Substitutions in a nanobody designed against a DUF3006 protein

The starting design was a 124-residue nanobody that laid its CDR3 loop along a strand of its target, a DUF3006 domain-containing protein from Oceanobacillus iheyensis. Every structure and outcome here was predicted by a model, not measured. Numbering runs sequentially along each chain rather than following an antibody scheme.

Target: MKGIIDRFEKDFAVILVEEQQKEYVLQKSNLPTGCTINSVVQIDERNGQLHVTLDYQQKKQLQDKATALRKALLNKKNPSKLKRKK

Starting nanobody: QVQLVESGGGLVQAGGSLKVSCAASGRTFSSLTMAWFRQAPGKEREFVSGINESGSTNYADSVKGRFTISRDNTKNTVSLQMDSLKPEDTAVYYCAATRLYLTDYSPAEFYAYWGQGTQVTVSS

Folding the sequences together gives this model.
Amino acid sequence: MKGIIDRFEKDFAVILVEEQQKEYVLQKSNLPTGCTINSVVQIDERNGQLHVTLDYQQKKQLQDKATALRKALLNKKNPSKLKRKK
Amino acid sequence: QVQLVESGGGLVQAGGSLKVSCAASGRTFSSLTMAWFRQAPGKEREFVSGINESGSTNYADSVKGRFTISRDNTKNTVSLQMDSLKPEDTAVYYCAATRLYLTDYSPAEFYAYWGQGTQVTVSS
Repeated sequence: MKGIIDRFEKDFAVILVEEQQKEYVLQKSNLPTGCTINSVVQIDERNGQLHVTLDYQQKKQLQDKATALRKALLNKKNPSKLKRKK
Repeated sequence: QVQLVESGGGLVQAGGSLKVSCAASGRTFSSLTMAWFRQAPGKEREFVSGINESGSTNYADSVKGRFTISRDNTKNTVSLQMDSLKPEDTAVYYCAATRLYLTDYSPAEFYAYWGQGTQVTVSS
């Protein structure tokens, strides 16, 4: 499945997956070299591990969709954005 | 909002078994990552076990082979079956949840929703 890197927080990256309307969290060390905010990635889960690869070909189209998803998630007041709920 | 209510705690003899359960409110349960944490008197809260929305699980080393986490998306519950209990397992057990898709379940800061806790006491 495809996602776009939304942000980095400490040792973690948050990836937006529009197809699922979901935020995925993984260790920055598990990202391929060259990942930055707005990078387009392919995500595959096997044995409870996320495998992530870069996808340059769809970068622009998915960036536009990620902008719309960020707005939708903010309107849902997602409390698990790693901003620490007390 | 997600509300979590634990049940099933109590007193059990060492070597015995106990099942704690957590009921979650709302229609979004199937999209939550669920976890159990515990806190013994004078200790920091520690991760026990987690299960994501795909059913993938993980366990703290101290409970592997003895504890089994499961979820029931039709009843909106997550359960922790605790076998071969030891006095060291005595703690308040907390249910926690997040809307994030996680594969590392152990950081408590990932969880936005917490239950009130249920006491588990293992006697010698």

The binder's Y101 formed backbone-to-backbone hydrogen bonds with target E23 and V25, and its L100, L102 and F110 gathered around that valine. Binder S31, E53 and R99 made polar contacts with target K22. Each variant was built on the best design so far, the incumbent, and compared with it.

The first variant combined Y101T and Y113D. Y101 lay against target K22 and Y24 and hydrogen-bonded to E45, while Y113 had no lasting contact. Predicted affinity trailed the incumbent's by a wide margin. No reliable pose emerged, perhaps because threonine could not cover the ring's surface.

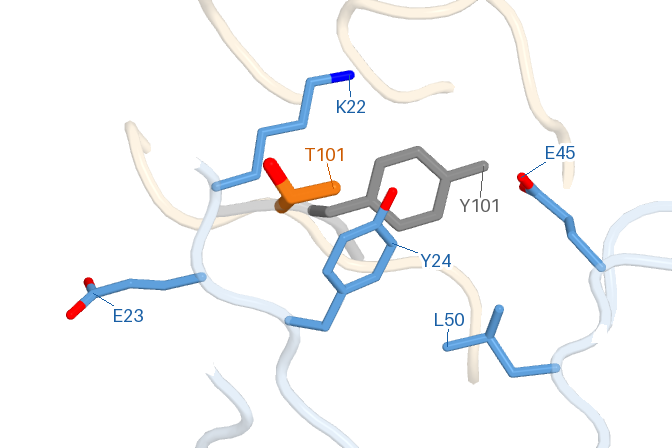
Y101T near target K22, Y24 and E45, with the old side chain gray, the new one orange and target residues blue. Here and below, any dashes link polar atoms that lie close in one sampled model; only those that persist from model to model count as bonds in the text.

Next came L100R and D104R. L100 rested on target E23 and V25, and D104 grazed target F12 and Q27. With both in place, modelled binding was stronger, and this became the incumbent. In a shifted pose, R104 met target F12, while R100 kept the V25 contact and formed a salt bridge with target E23. That pairing plausibly outweighed repulsion from the target's nearby R7.

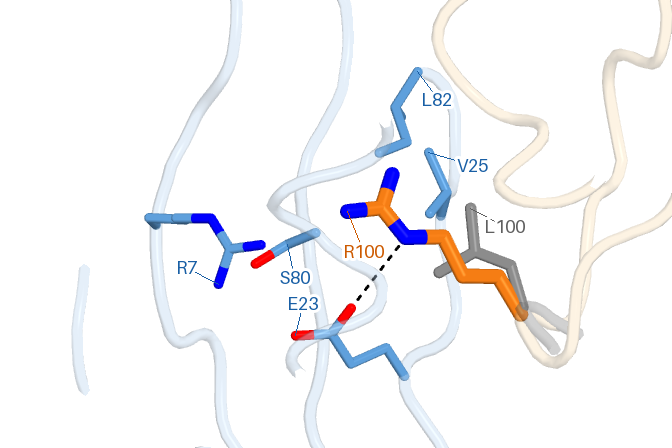
L100R beside target R7, E23 and V25.

R99Q and Y101D replaced an arginine that brushed target K22 and the tyrosine lying on target Y24 and L50. When they were introduced, computed binding weakened greatly. The pose was uncertain, but aspartate would offer little packing surface and might repel target E45.

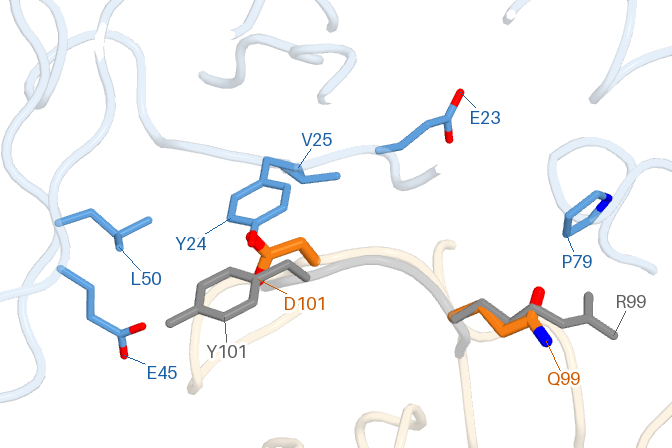
Y101D and R99Q, overlaid on the earlier pose, near target Y24, E45 and L50.

R100L and E109S altered the partner of target E23 and a glutamate that skimmed target K10. This variant was expected to bind far more weakly, and it had no dependable pose. Losing the salt bridge probably contributed, although the starting design had docked with leucine there.

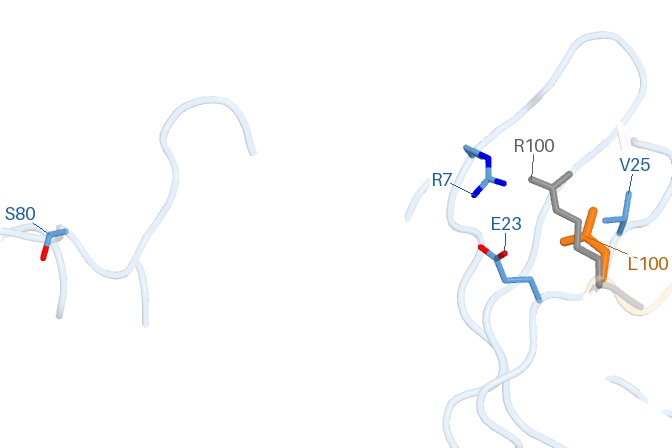
R100L near target R7, E23 and V25.

R100I, L102T and P107Y changed the same arginine, a leucine on target V25 and a proline at the edge of target F12. The prediction was that binding would weaken sharply. No pose could be trusted, though losing both charge pairing and hydrophobic cover could explain the result.

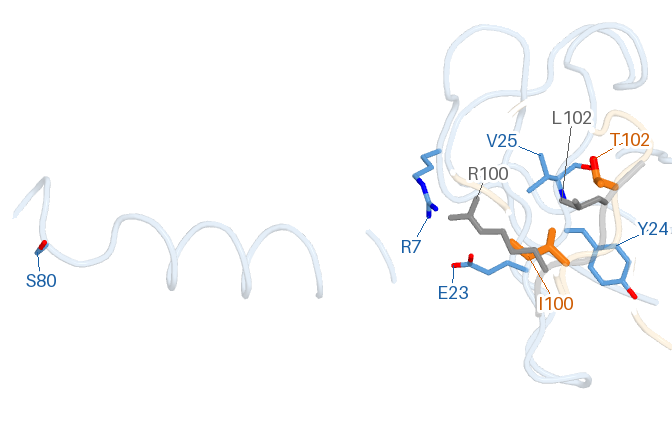
R100I and L102T beside target E23 and V25.

R104D was paired with A112E. R104 leaned on target F12, and A112 had no regular partner. Predicted affinity roughly equalled the incumbent's, and neither substitution was kept. D104 also touched F12, and binder T103 gained a backbone hydrogen bond with target V25. This tolerance suggested that the earlier gain owed more to R100 than to R104.

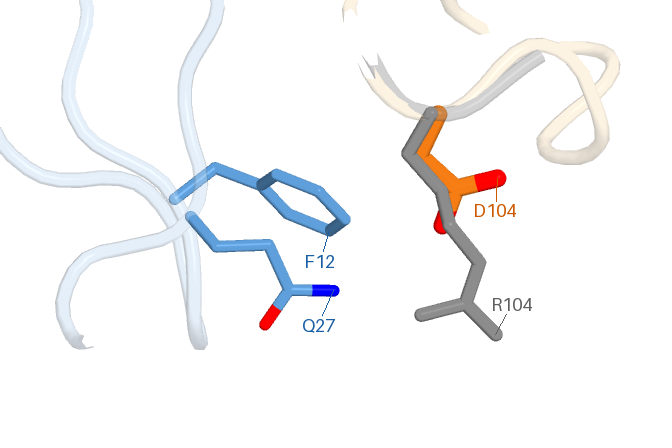
R104D beside target F12 and Q27.

In CDR2, S56L and N58E replaced residues without persistent target contacts. With these in place, computed binding was stronger, and both were carried forward. L56 reached target G48, E58 stayed free, and binder T103 gained a hydrogen bond to the backbone of target V25. Glycine leaves its backbone accessible, which may have suited a longer nonpolar neighbor.

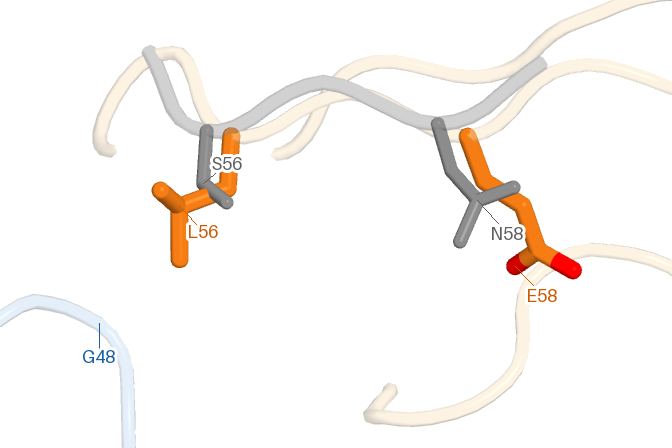
S56L and N58E with target G48.

T33S and T103V followed. T33 had no stable contact, whereas T103 touched target L50 and bonded to target V25 through both backbone and side chain. When the pair was introduced, predicted binding weakened. V103 sat against target L26 and L50 without either hydrogen bond, a loss that new contacts from binder R99 and P107 apparently did not offset.

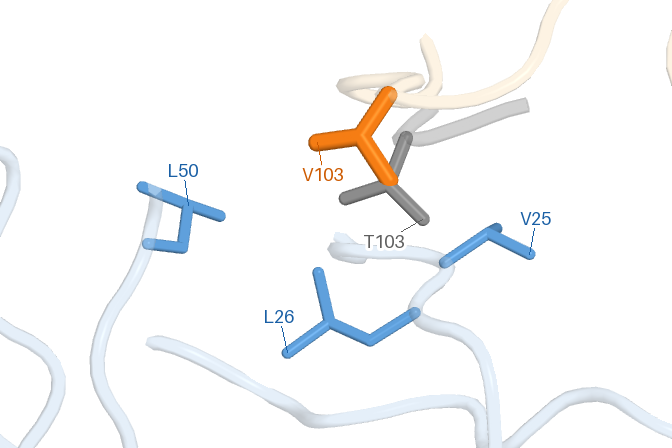
T103V near target V25, L26 and L50, with the old binder overlaid on the new pose.

Another variant combined S31D, Y101M and T103V. S31's backbone bonded to target K22, Y101 contacted target Y24, E45 and L50, and T103 held target V25. Much weaker binding was expected. The backbone bonds survived a shift in pose, but M101 no longer reached E45 or L50, and binder R104 left target F12. Backbone pairing alone seemed insufficient.

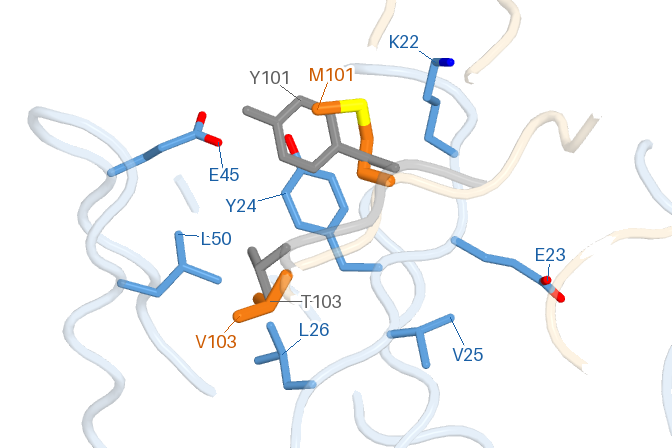
Y101M and T103V near target Y24, E45 and L50, with the old binder overlaid on the new pose.

R104G and F110Y changed two neighbors of target F12, which also touched target Q27 and V25, respectively. Modelled affinity fell far short of the incumbent's. G104 lost contact, while Y110 kept both partners. Glycine may have loosened the loop, or the added hydroxyl may have suited this nonpolar patch poorly.

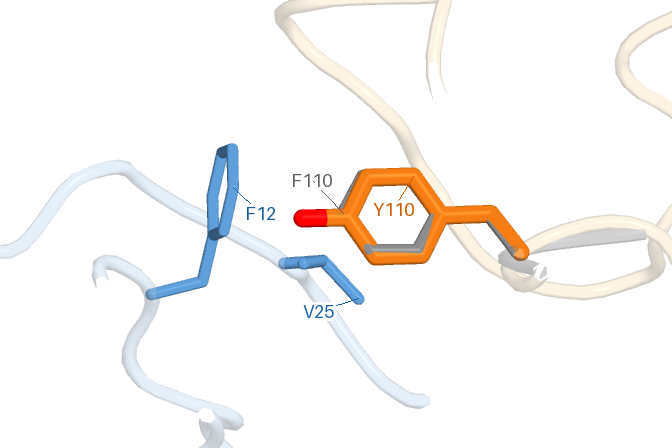
F110Y beside target F12 and V25, with the old binder overlaid on the new pose.

T103V, Y105L and F110L replaced the threonine bonded to target V25, an unengaged tyrosine and the ring on target F12 and V25. With all three in place, predicted binding was stronger, making this the incumbent. V103 touched target L50, L110 touched target F12, and L105 remained free. Binder N52 bonded to the backbone of target G48, L56 reached target Q49, and R99's backbone bonded to target K22, while Y101 lost its bond to target E45. Since T103V had also appeared in losing variants, the gain may have depended on this wider rearrangement.

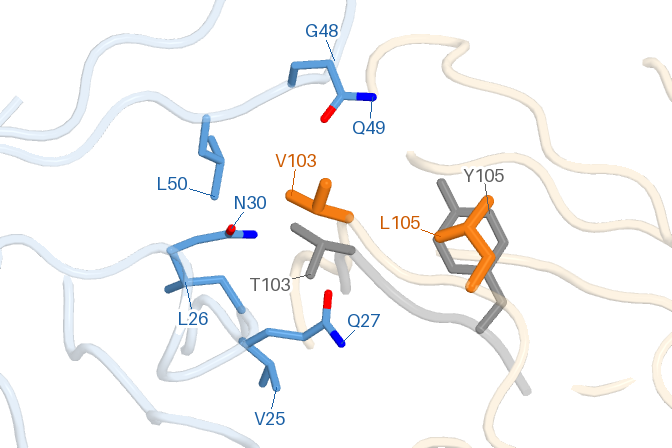
T103V and Y105L near target V25, G48 and L50.

S31E, R100F and V103I came next. S31 bonded to target K22, R100 now bridged target E9 and E23, and V103 met target L50. This variant was expected to bind more weakly. E31 kept the backbone bond, I103 added target G48, and F100 lay against target E23, V25, S80 and L82 in a shifted pose. Extra packing apparently could not replace the salt bridges and the CDR2 contacts that were lost.

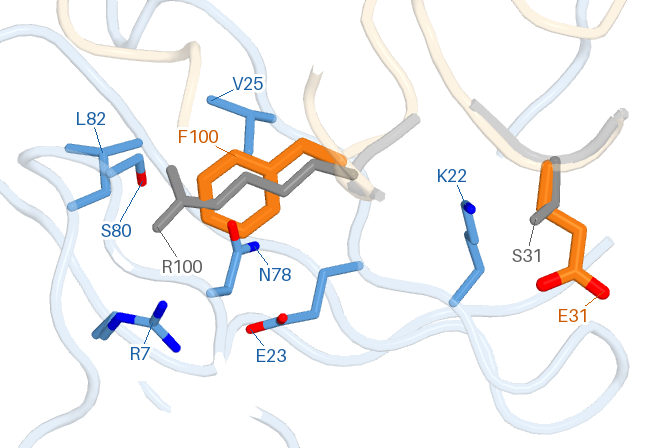
R100F and S31E near target K22, E23 and L82, with the old binder overlaid on the new pose.

S31A, Y101H and L110Y altered contacts with target K22, with target Y24, G48 and L50, and with target F12, respectively. The model predicted that binding would weaken greatly. The pose moved, A31 scarcely reached K22, and Y110 covered target F12 and V25. H101 bonded to target E45 but lost G48 and L50, suggesting that its smaller ring shared the blame.

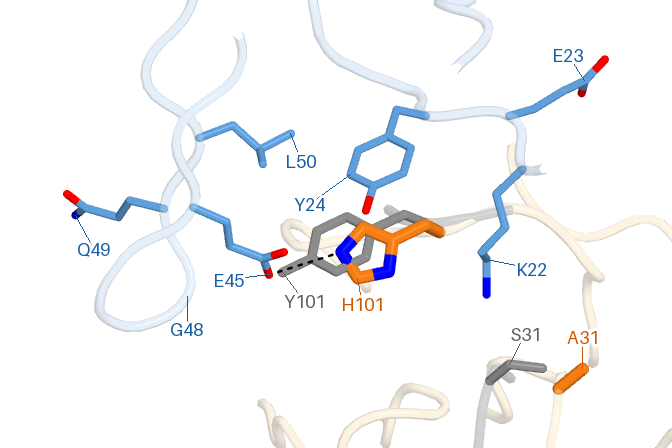
Y101H and S31A near target K22, Y24 and E45.

R99M and L110Y replaced an arginine whose backbone bonded to target K22 and the leucine on target F12. Computed affinity lagged far behind the incumbent's. M99 kept the bond and Y110 added target V25, so the contacts did not explain the drop.

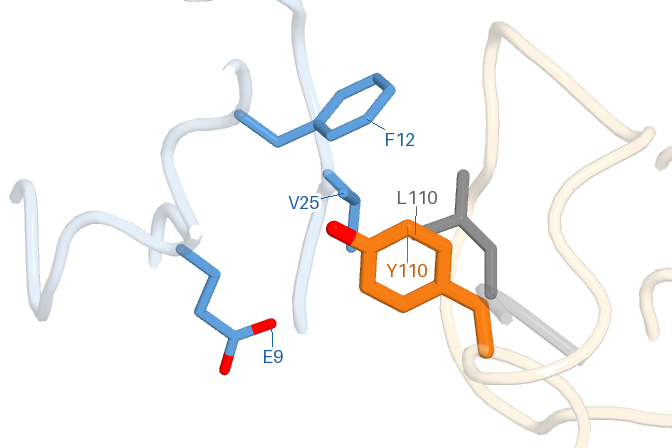
L110Y beside target E9, F12 and V25.

E58N and R100L reverted a glutamate with no steady partner and the arginine bridging target E9 and E23. With these in place, modelled binding was weaker. L100 rested on target E23 and V25, the pose shifted, and binder N52 lost its bond to target G48. The missing positive charge was again a likely cause.

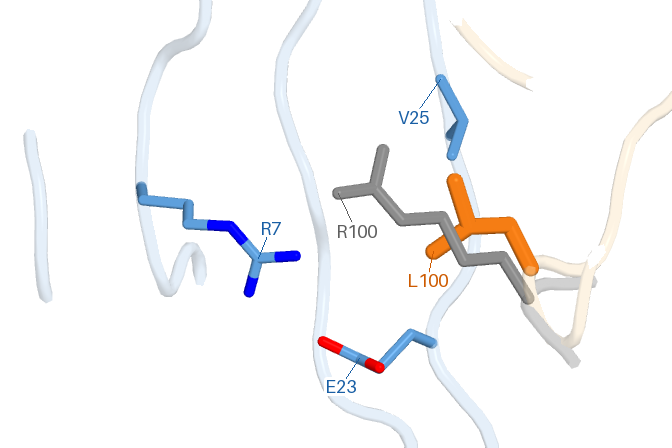
R100L near target R7, E23 and V25, with the old binder overlaid on the new pose.

L56F and Y101R changed the leucine on target G48 and Q49 and the tyrosine spanning target K22, Y24, G48 and L50. When they were introduced, predicted binding weakened. F56 kept its partners, and R101 formed a salt bridge with target E45 but left G48, while binder V103 lost target L50. Arginine's long side chain may have only partly replaced the ring.

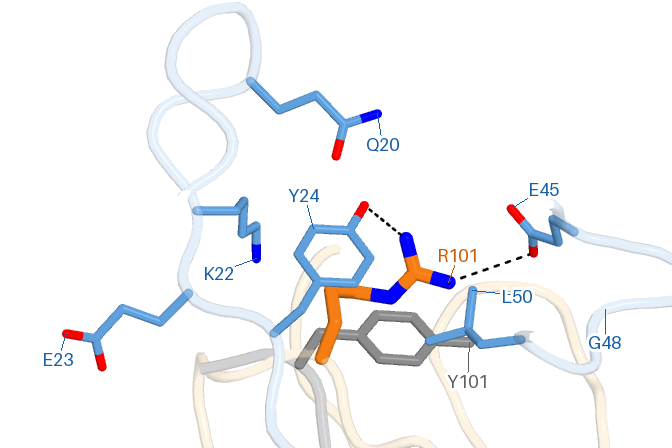
Y101R among target K22, Y24, E45 and L50.

The best design overall carried S56L, N58E, L100R, T103V, D104R, Y105L and F110L. It had a confidently modelled interface and was predicted to bind far better than the starting nanobody.

Final nanobody: QVQLVESGGGLVQAGGSLKVSCAASGRTFSSLTMAWFRQAPGKEREFVSGINESGLTEYADSVKGRFTISRDNTKNTVSLQMDSLKPEDTAVYYCAATRRYLVRLSPAELYAYWGQGTQVTVSS

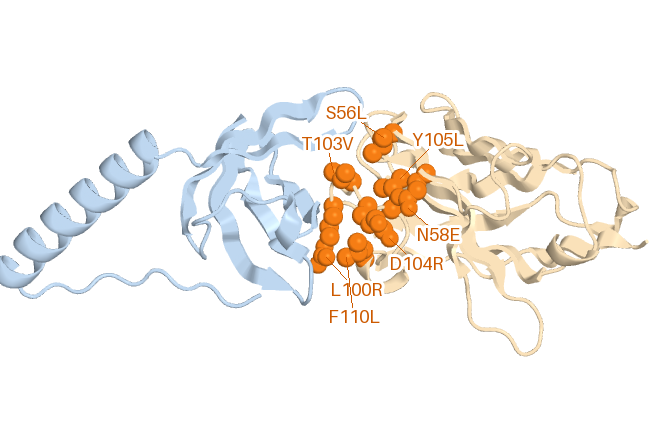
The final complex, with the target pale blue, the binder pale orange and side chains that differ from the start as orange spheres.

The predictions favored a CDR3 paired with the target's backbone at E23 and V25, with tyrosine at binder position 101 to cover target Y24 and L50, and arginine at 100 to meet target E9 and E23. Around that core, the best design placed modest nonpolar side chains: L56 on target G48 and Q49, L102 on target V25, V103 on target L50 and L110 on target F12. It also kept polar contacts from binder S31, E53 and R99 to target K22. The predictions disfavored hydrophobic replacements for R100, tyrosine at 110 and every tested replacement of Y101, even those that bonded to target E45. Because substitutions always came in groups, each of these preferences remains an inference.